# Fitting a nanobody to the strands and helices of MtrA

How do you grip a surface where greasy side chains sit right beside charged ones? That is the problem posed by this site on MtrA, a DNA-binding response regulator from Pseudomonadota. A strand carrying R41, F43 and C44 is flanked by helices bearing acidic residues such as E36 and D57, and covering any polar group means replacing the water it loses.

The target sequence: MREPPAMPRSHRQRVKTILVVDDELASAEVLSLILEEEGYRTFCAANGQQGLARVRDVRPHLVVLDYMMPVMNGAEMGAALRASADTRDIRILMNSSLPEDAVRTHFSKYDAFLRKPYNVDVALTLIAKLLNGDQQLR

The starting nanobody: QVKLEESGGGLVQAGGSLRLSCAASGSTSSIKYMGWFRQAPGKEREFVADIRWSNGRTYYADSVKGRFTIYRDNYKNTVYLQMNSLKPEDTAVYYCNAPLSSFSGAYWGQGTQVTVSS

The two are predicted to dock like this:
């Protein structure tokens, strides 16, 4: 038996909200569950139009954004997020089966890119850096 | 269909406490989270706190963590928000919210006013 470890500062591990936007519903749910296990609060949307409505409702810190989606694709949603003062600072992780060069032709104002298929540990590390590696408080 | 009914709002002095309640009725099996957002005049609606329905895990906005506690009563389909150490900046209409596990929609209550006087 040992004394309890010094408590990590719980307010330093503040919960972040992540919106996963992907028309492949099973994949979105799997990533959402993985992110919940990491301590994130998560939501899903099946296209950019639903994604924008969810952004207004849940105010995420990060959007994990697929490119190829019906109704409104990832470039259209990303552009809409950057166009409004209310949402332009939301972090965007583009998560696409297309090469980054192809995506950048249509939308380049994202914070990071993750090509599908991806390693889960790589995705989690990148997401953590986007949400907690804001060294802007330097 | 899910219907959400809030109660418990009111006027309170800074440093005081209020407890909000939200009762869900109808077909509640599809609810993913249940909790609260708030909207102050002239501001965008913002997340406050909620509970992941399947496992009871709680989530809080940074601005309320440590002061607000959310909990549920499983057999009543009701969530409560205990708001302690209230500040004038907590003044807002508080909306009960229940996002669905499907990718389509969420339910919202009509809102209850919380006013914190300085």
């Amino acid at each position: 038996m040992r004394e309890p470890p010094a408590m990590p500062r719980s307010h330093r591990q503040r919960v972040k909200t992540i919106l996963v936007v992907d028309d492949e519903l099973a994949s979105a749910e799997v990533l959402s569950l993985i992110l919940e296990e990491e301590g994130y609060r998560t939501f899903c949307a099946a296209n950019g139009q639903q994604g924008l409505a969810r952004v207004r409702d849940v105010r995420p810190h990060l959007v994990v954004l697929d490119y190829m989606m019906p109704v409104m694709n990832g470039a259209e949603m990303g552009a809409a997020l950057r166009a409004s003062a209310d949402t332009r600072d939301i972090r965007i992780l583009m998560n696409s089966s297309l090469p980054e060069d192809a995506v950048r032709t249509h939308f380049s104002k994202y914070d990071a890119f993750l090509r599908k298929p991806y390693n889960v540990d790589v995705a989690l590390t990148l997401i953590a850096k986007l949400l907690n590696g804001d060294q802007q408080l330097r | 269909q899910v219907k959400l009914e809030e109660s418990g709002g009111g006027l309170v002095q800074a440093g005081g406490s209020l407890r909000l309640s939200c009762a869900a009725s109808g077909s509640t099996s599809s609810i993913k989270y249940m909790g609260w957002f708030r909207q102050a005049p002239g501001k965008e609606r913002e997340f406050v706190a909620d509970i992941r329905w399947s496992n009871g895990r709680t989530y809080y906005a940074d601005s309320v963590k440590g002061r607000f506690t959310i909990y549920r009563d499983n057999y009543k389909n009701t969530v409560y928000l205990q708001m302690n150490s209230l500040k004038p900046e907590d003044t807002a209409v508080y909306y009960c919210n229940a996002p669905l596990s499907s990718f389509s929609g969420a339910y919202w209550g009509q809102g209850t006013q919380v006013t914190v006087s300085s």

Numbering runs sequentially along each chain, with no antibody scheme. All structures and binding changes here are computed, not measured in the lab. Every mutation is in the binder, and each mutant is compared with the reference, the best design so far. It is carried forward only if it improves on that reference.

## Around the central strand

Q: What consequence does P99F+L100K have for binding?

A: Predicted binding becomes much stronger, and this mutant becomes the reference. In CDR3, P99 rests against target F43 alone, whereas F99 also reaches D57 and V58. L100 only grazes target R54, and K100 finds no stable partner. The larger nonpolar ring is the likelier contributor, though the two mutations are not separated.

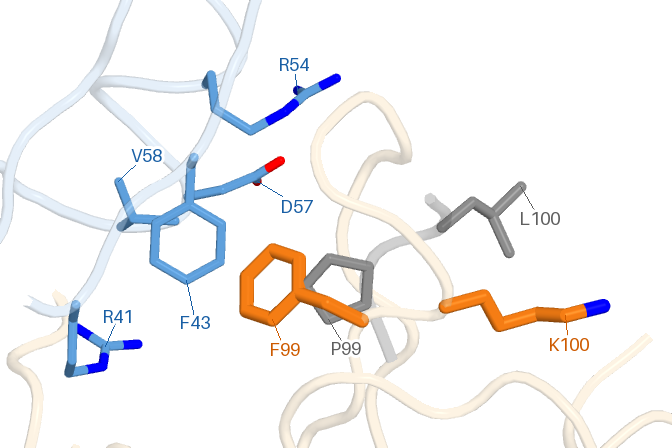
P99F+L100K near target F43, R54, D57 and V58, with old side chains gray, new ones orange and target residues blue. Here and below, any dashes link polar atoms that lie close in one sampled model; a bond that most other predictions lack is treated as absent in the text.

Q: Does Y33Q+S102E hurt binding?

A: Yes, the prediction is far worse, with no reliable bound arrangement. In the reference, CDR1's Y33 lies against target F43 and hydrogen-bonds to E36 and the T42 backbone, while S102 bonds to target E29 and the C44 backbone. A glutamate beside E29 plausibly brings repulsion, but losing the ring may matter too.

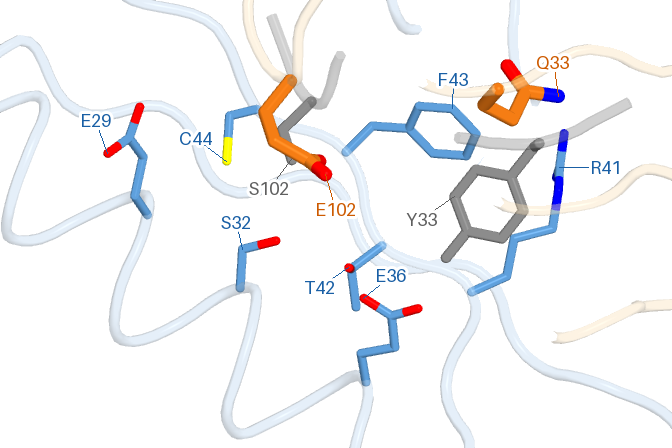
Y33Q+S102E near target E29, E36, T42, F43 and C44.

Q: Would the binder bind better or worse after F103S?

A: Much worse, by prediction. F103 nestles against target L25, C44, A45 and A46, while serine just brushes Q50. The backbone bond between binder S102 and target C44 also disappears. This single mutation suggests that the ring both covers a nonpolar patch and steadies CDR3.

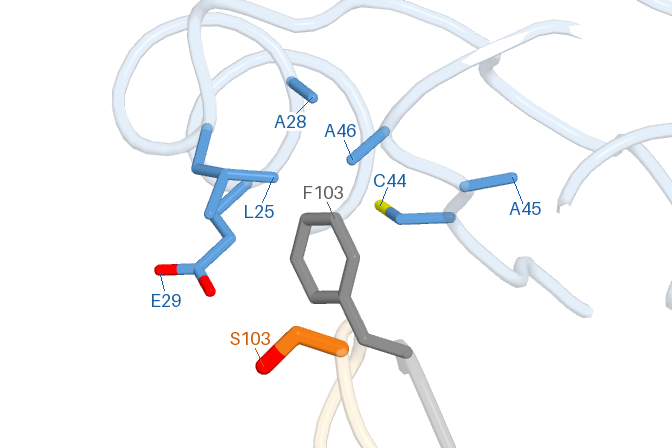
F103S beside target L25, C44, A45 and A46.

Q: What does F99N+A106K do to binding?

A: Predicted binding becomes far weaker, and the complex cannot be modelled convincingly. Asparagine replaces the ring that covers target F43 and V58. Lysine might seem a good partner for target D57, but A106 already sits against that residue, so room may be short. Either mutation could be responsible.

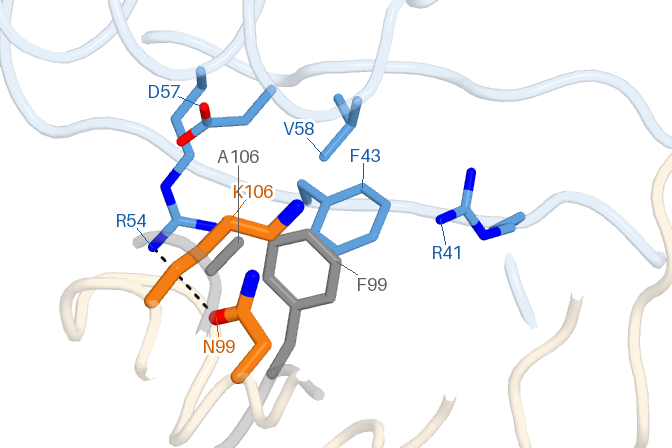
F99N+A106K near target F43, D57 and V58.

Q: Does R57K+F99Y hurt binding?

A: Yes, it is predicted to. Y99 keeps target F43 and V58, and trades packing on D57 for a hydrogen bond to its backbone. In CDR2, K57 largely loses the contact R57 makes with target G39. The new bond evidently does not offset the pair's costs.

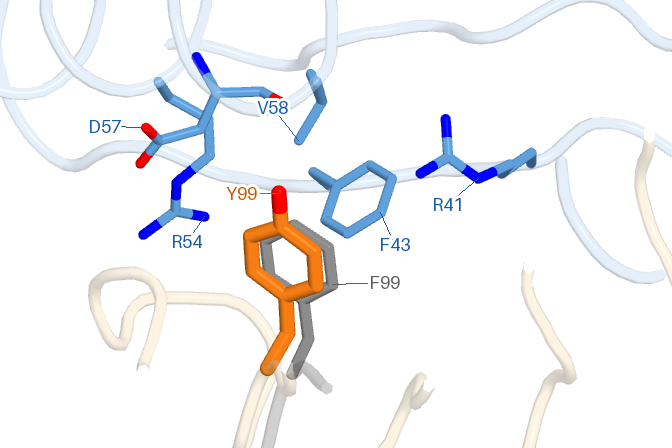
F99Y beside target F43, D57 and V58.

Q: Would binding be better or worse after Y59L+G105R?

A: Worse, the model suggests. L59 touches target V15 and R41 just as Y59 does, and R105, like glycine, only skims target R54 and D57. The contacts do not explain the decline.

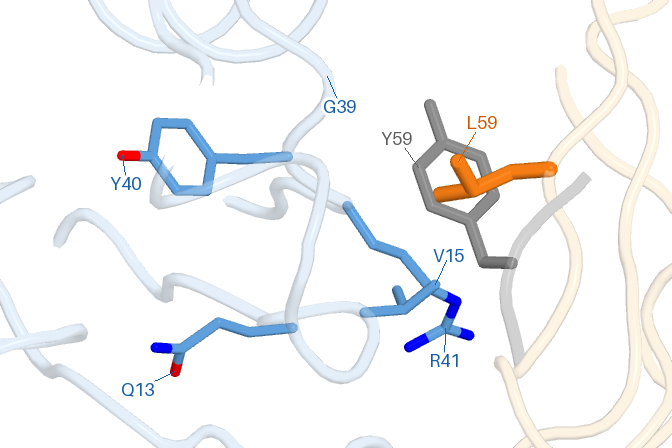
Y59L beside target V15 and R41.

## The E36 helix and its neighbors

Q: What consequence does R52L have for binding?

A: Predicted binding becomes stronger, giving a new reference. Leucine gives up R52's salt bridge with target E36, and binder Y33 loses its bond to E36 too. In exchange, binder R57 bonds to the E36 backbone, Y59 meets target Y40, and K65 bonds to the target Q13 backbone. Removing the arginine may let this side of the nanobody settle more comfortably.

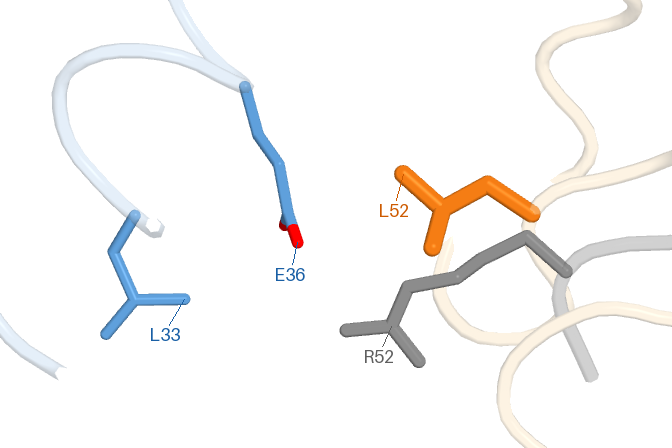
R52L near target L33 and E36.

Q: Does Y33M+R57Y+F99Y+S102I hurt binding?

A: Yes, badly in the prediction, which yields no trustworthy complex. The mutations disturb Y33's packing on target R41 and F43, R57's bond to the E36 backbone, F99's nonpolar contacts and S102's bond to target E29. No single one can be blamed.

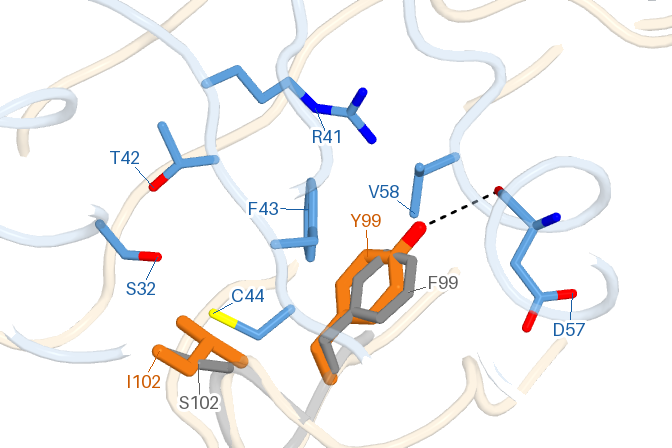
S102I and F99Y near target T42, F43, C44, D57 and V58.

Q: Would the binder do better or worse with R57H+F103Y?

A: Far worse, according to the model. Y103 retains the phenylalanine's contacts and adds a hydrogen bond to the target L25 backbone. H57 loses hold of target E36, and binder K65 releases target Q13. Those losses could explain the result, but so could a hydroxyl in a nonpolar patch.

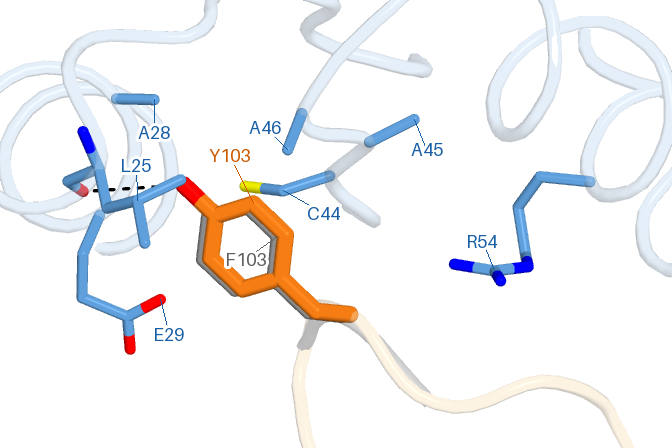
F103Y beside target L25, C44, A45 and A46.

Q: What follows from K32W+Y33V+S102R+G105P?

A: Binding is predicted to strengthen, and all four mutations enter the reference. W32 abandons lysine's salt bridge with target E36 and lies on F43, while V33 withdraws from the interface. R102 gives up serine's bond to target E29 but pairs with E36, leans on L33 and keeps the C44 backbone bond. P105 stays peripheral, and binder R57 gains a salt bridge with target E37. The aromatic and charged roles appear to change hands, though credit belongs to the set.

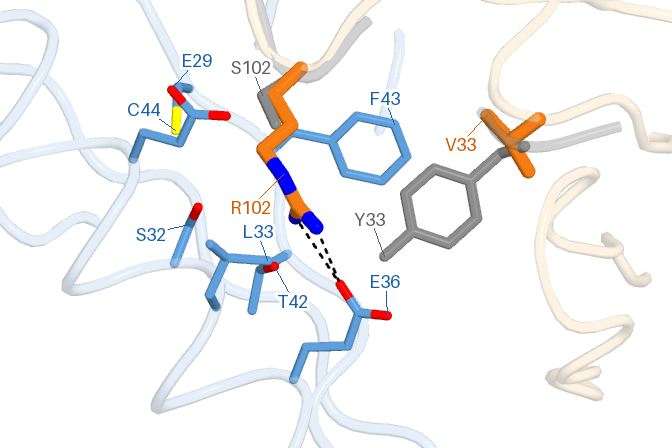
S102R and Y33V near target L33, E36, F43 and C44.

## From R41 across to R54 and D57

Q: Does D50N+F99G hurt binding?

A: Yes, predicted binding falls steeply, and no dependable placement emerges. D50N removes the charge that pairs with target R41, while F99G strips away the ring covering target F43, D57 and V58. Either loss could be enough.

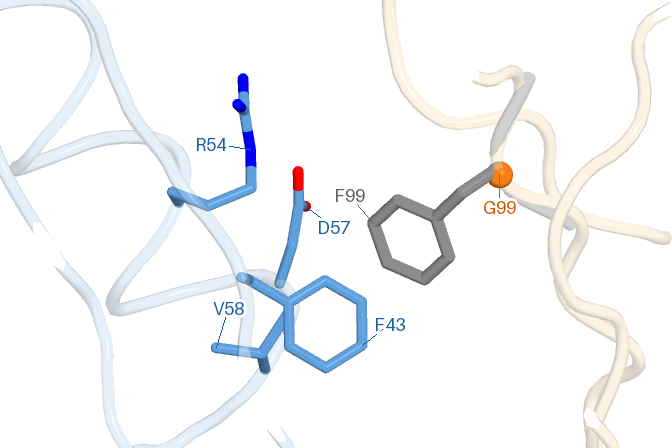
F99G, laid onto the reference's pose, near target F43, D57 and V58.

Q: Would binding be better or worse after P105W?

A: Much worse, as modelled. Proline lightly touches target R54 and D57, and tryptophan only grazes R54. Elsewhere, binder F47 leaves target V15 and binder R57 loses its salt bridge with E37. The bulky ring may shift the nanobody without finding a surface of its own.

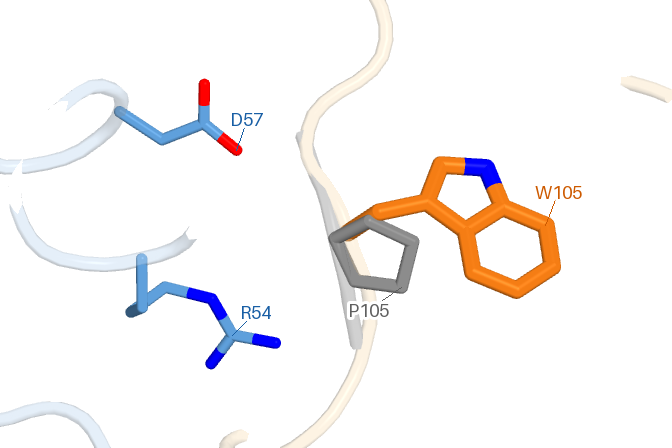
P105W beside target R54 and D57.

Q: What consequence does N55S+F99Q+R102K+F103W have?

A: Predicted binding becomes far weaker, without a credible docked structure. N55 has no lasting contact to lose, but the other three all engage the target. Q99 puts a polar group where a ring meets target F43, K102 shortens the reach toward E36, and W103 may crowd L25 and A28. Their effects cannot be untangled.

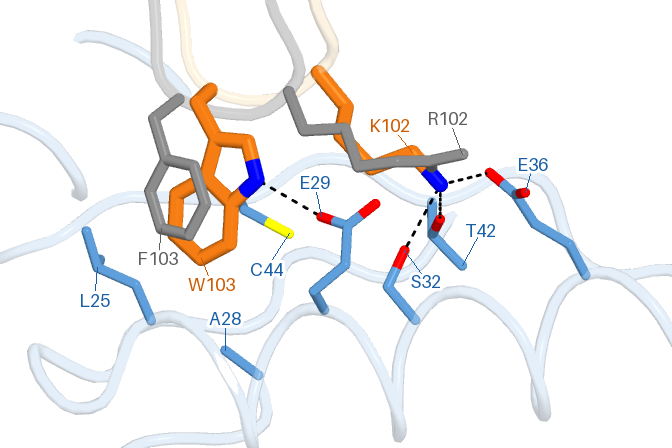
R102K and F103W near target L25, A28, E36 and C44.

Q: Does S104E hurt binding?

A: Yes, severely by prediction, leaving the binder's position uncertain. S104 bonds to target R54 through its backbone, so a nearby positive charge does not guarantee glutamate a salt bridge. The larger, charged side chain may disturb the loop, though the contacts cannot confirm this.

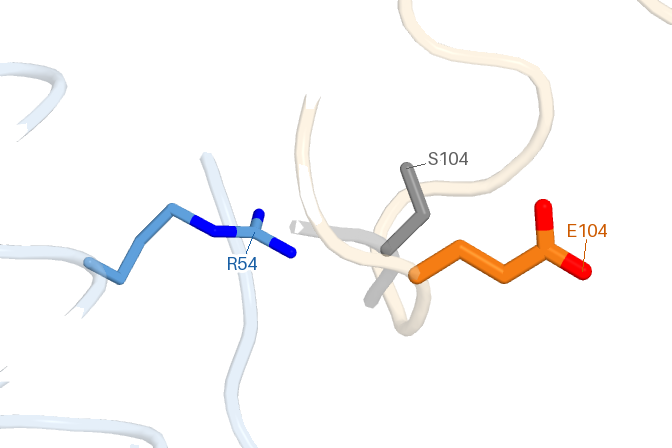
S104E beside target R54.

## CDR3 along C44

Q: Would the binder bind better or worse after R102Q?

A: Far worse, the prediction says. Glutamine keeps the backbone bond to target C44 and adds a bond to S32, but loses L33 and the E36 salt bridge. Binder R57 also parts from target E37. Arginine's charge and reach probably matter especially now that binder positions 32 and 52 no longer pair with E36.

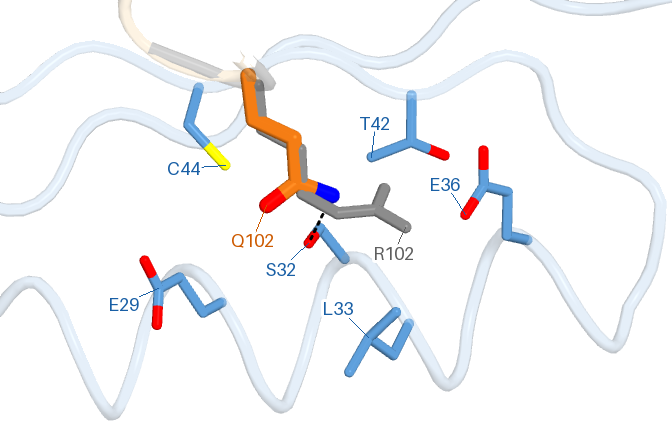
R102Q near target S32, L33, E36 and C44.

Q: What does Y59L+R102G+S104T+P105G do to binding?

A: Expected binding becomes much weaker, and the model settles on no clear complex. Gone are the tyrosine that bonds to the target Y40 backbone and the arginine that pairs with E36. Two new glycines may also loosen CDR3, while T104 adds branching near target R54. The causes remain mixed.

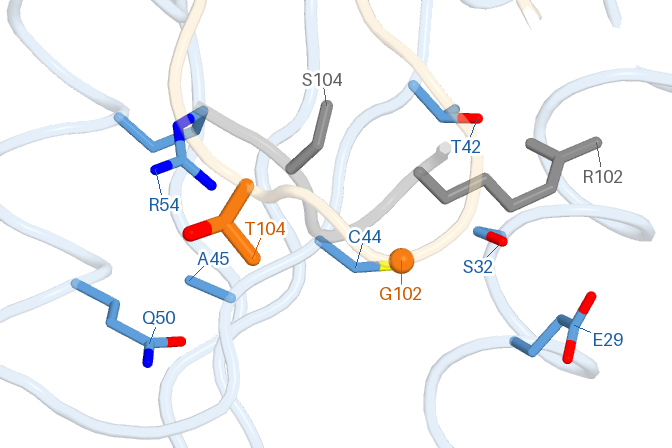
R102G and S104T, laid onto the reference's pose, near target S32, C44 and R54.

Q: Does F103Y hurt binding?

A: Yes, it is predicted to hurt greatly, even alone. Tyrosine again bonds to the target L25 backbone and keeps most of the packing, but loses A28. A reasonable inference is that the hydroxyl costs more in fit or lost water than its bond repays.

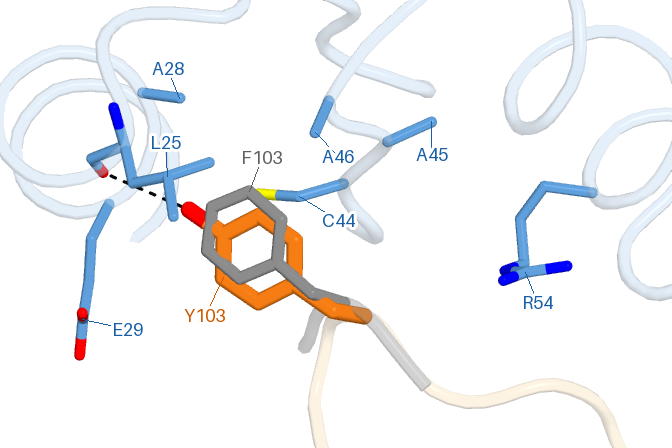
F103Y beside target L25, A28, C44 and A45.

## What this target wants

The best design carries K32W+Y33V+R52L+P99F+L100K+S102R+G105P. It has a confidently modelled interface and is predicted to bind far better than the start.

Its sequence: QVKLEESGGGLVQAGGSLRLSCAASGSTSSIWVMGWFRQAPGKEREFVADILWSNGRTYYADSVKGRFTIYRDNYKNTVYLQMNSLKPEDTAVYYCNAFKSRFSPAYWGQGTQVTVSS

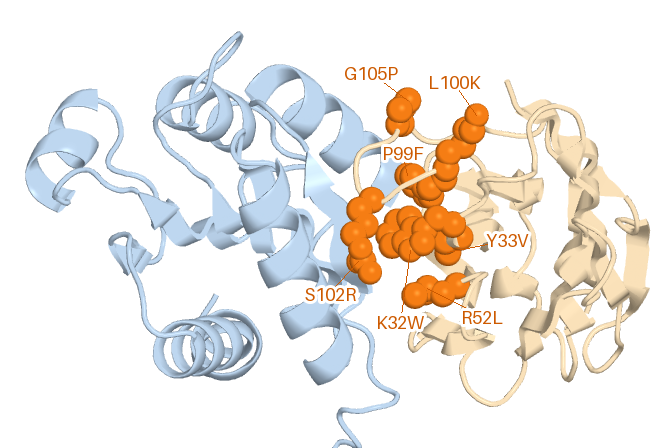
The final complex, with the target pale blue, the binder pale orange and side chains that differ from the start as orange spheres.

The predictions favor aromatic cover for the target's nonpolar patches. Binder position 103 prefers phenylalanine against target L25, A28, C44 and A45. F99 and W32 both cover target F43, although their support comes only from combined mutations.

They also favor well-placed charges, above all binder R102, which reaches target E36 while its backbone pairs with C44. Binder R57 meets target E37, D50 meets R41 and D62 meets R14, with Y59 lying along V15, Y40 and R41, though none of these is tested alone. At binder position 52, leucine is preferred to a salt-bridging arginine.

The predictions argue against serine or tyrosine at binder position 103, glutamine at 102, glutamate at 104 and tryptophan at 105. On this surface, an extra hydrogen bond does not appear to make up for disturbing the fit of CDR3.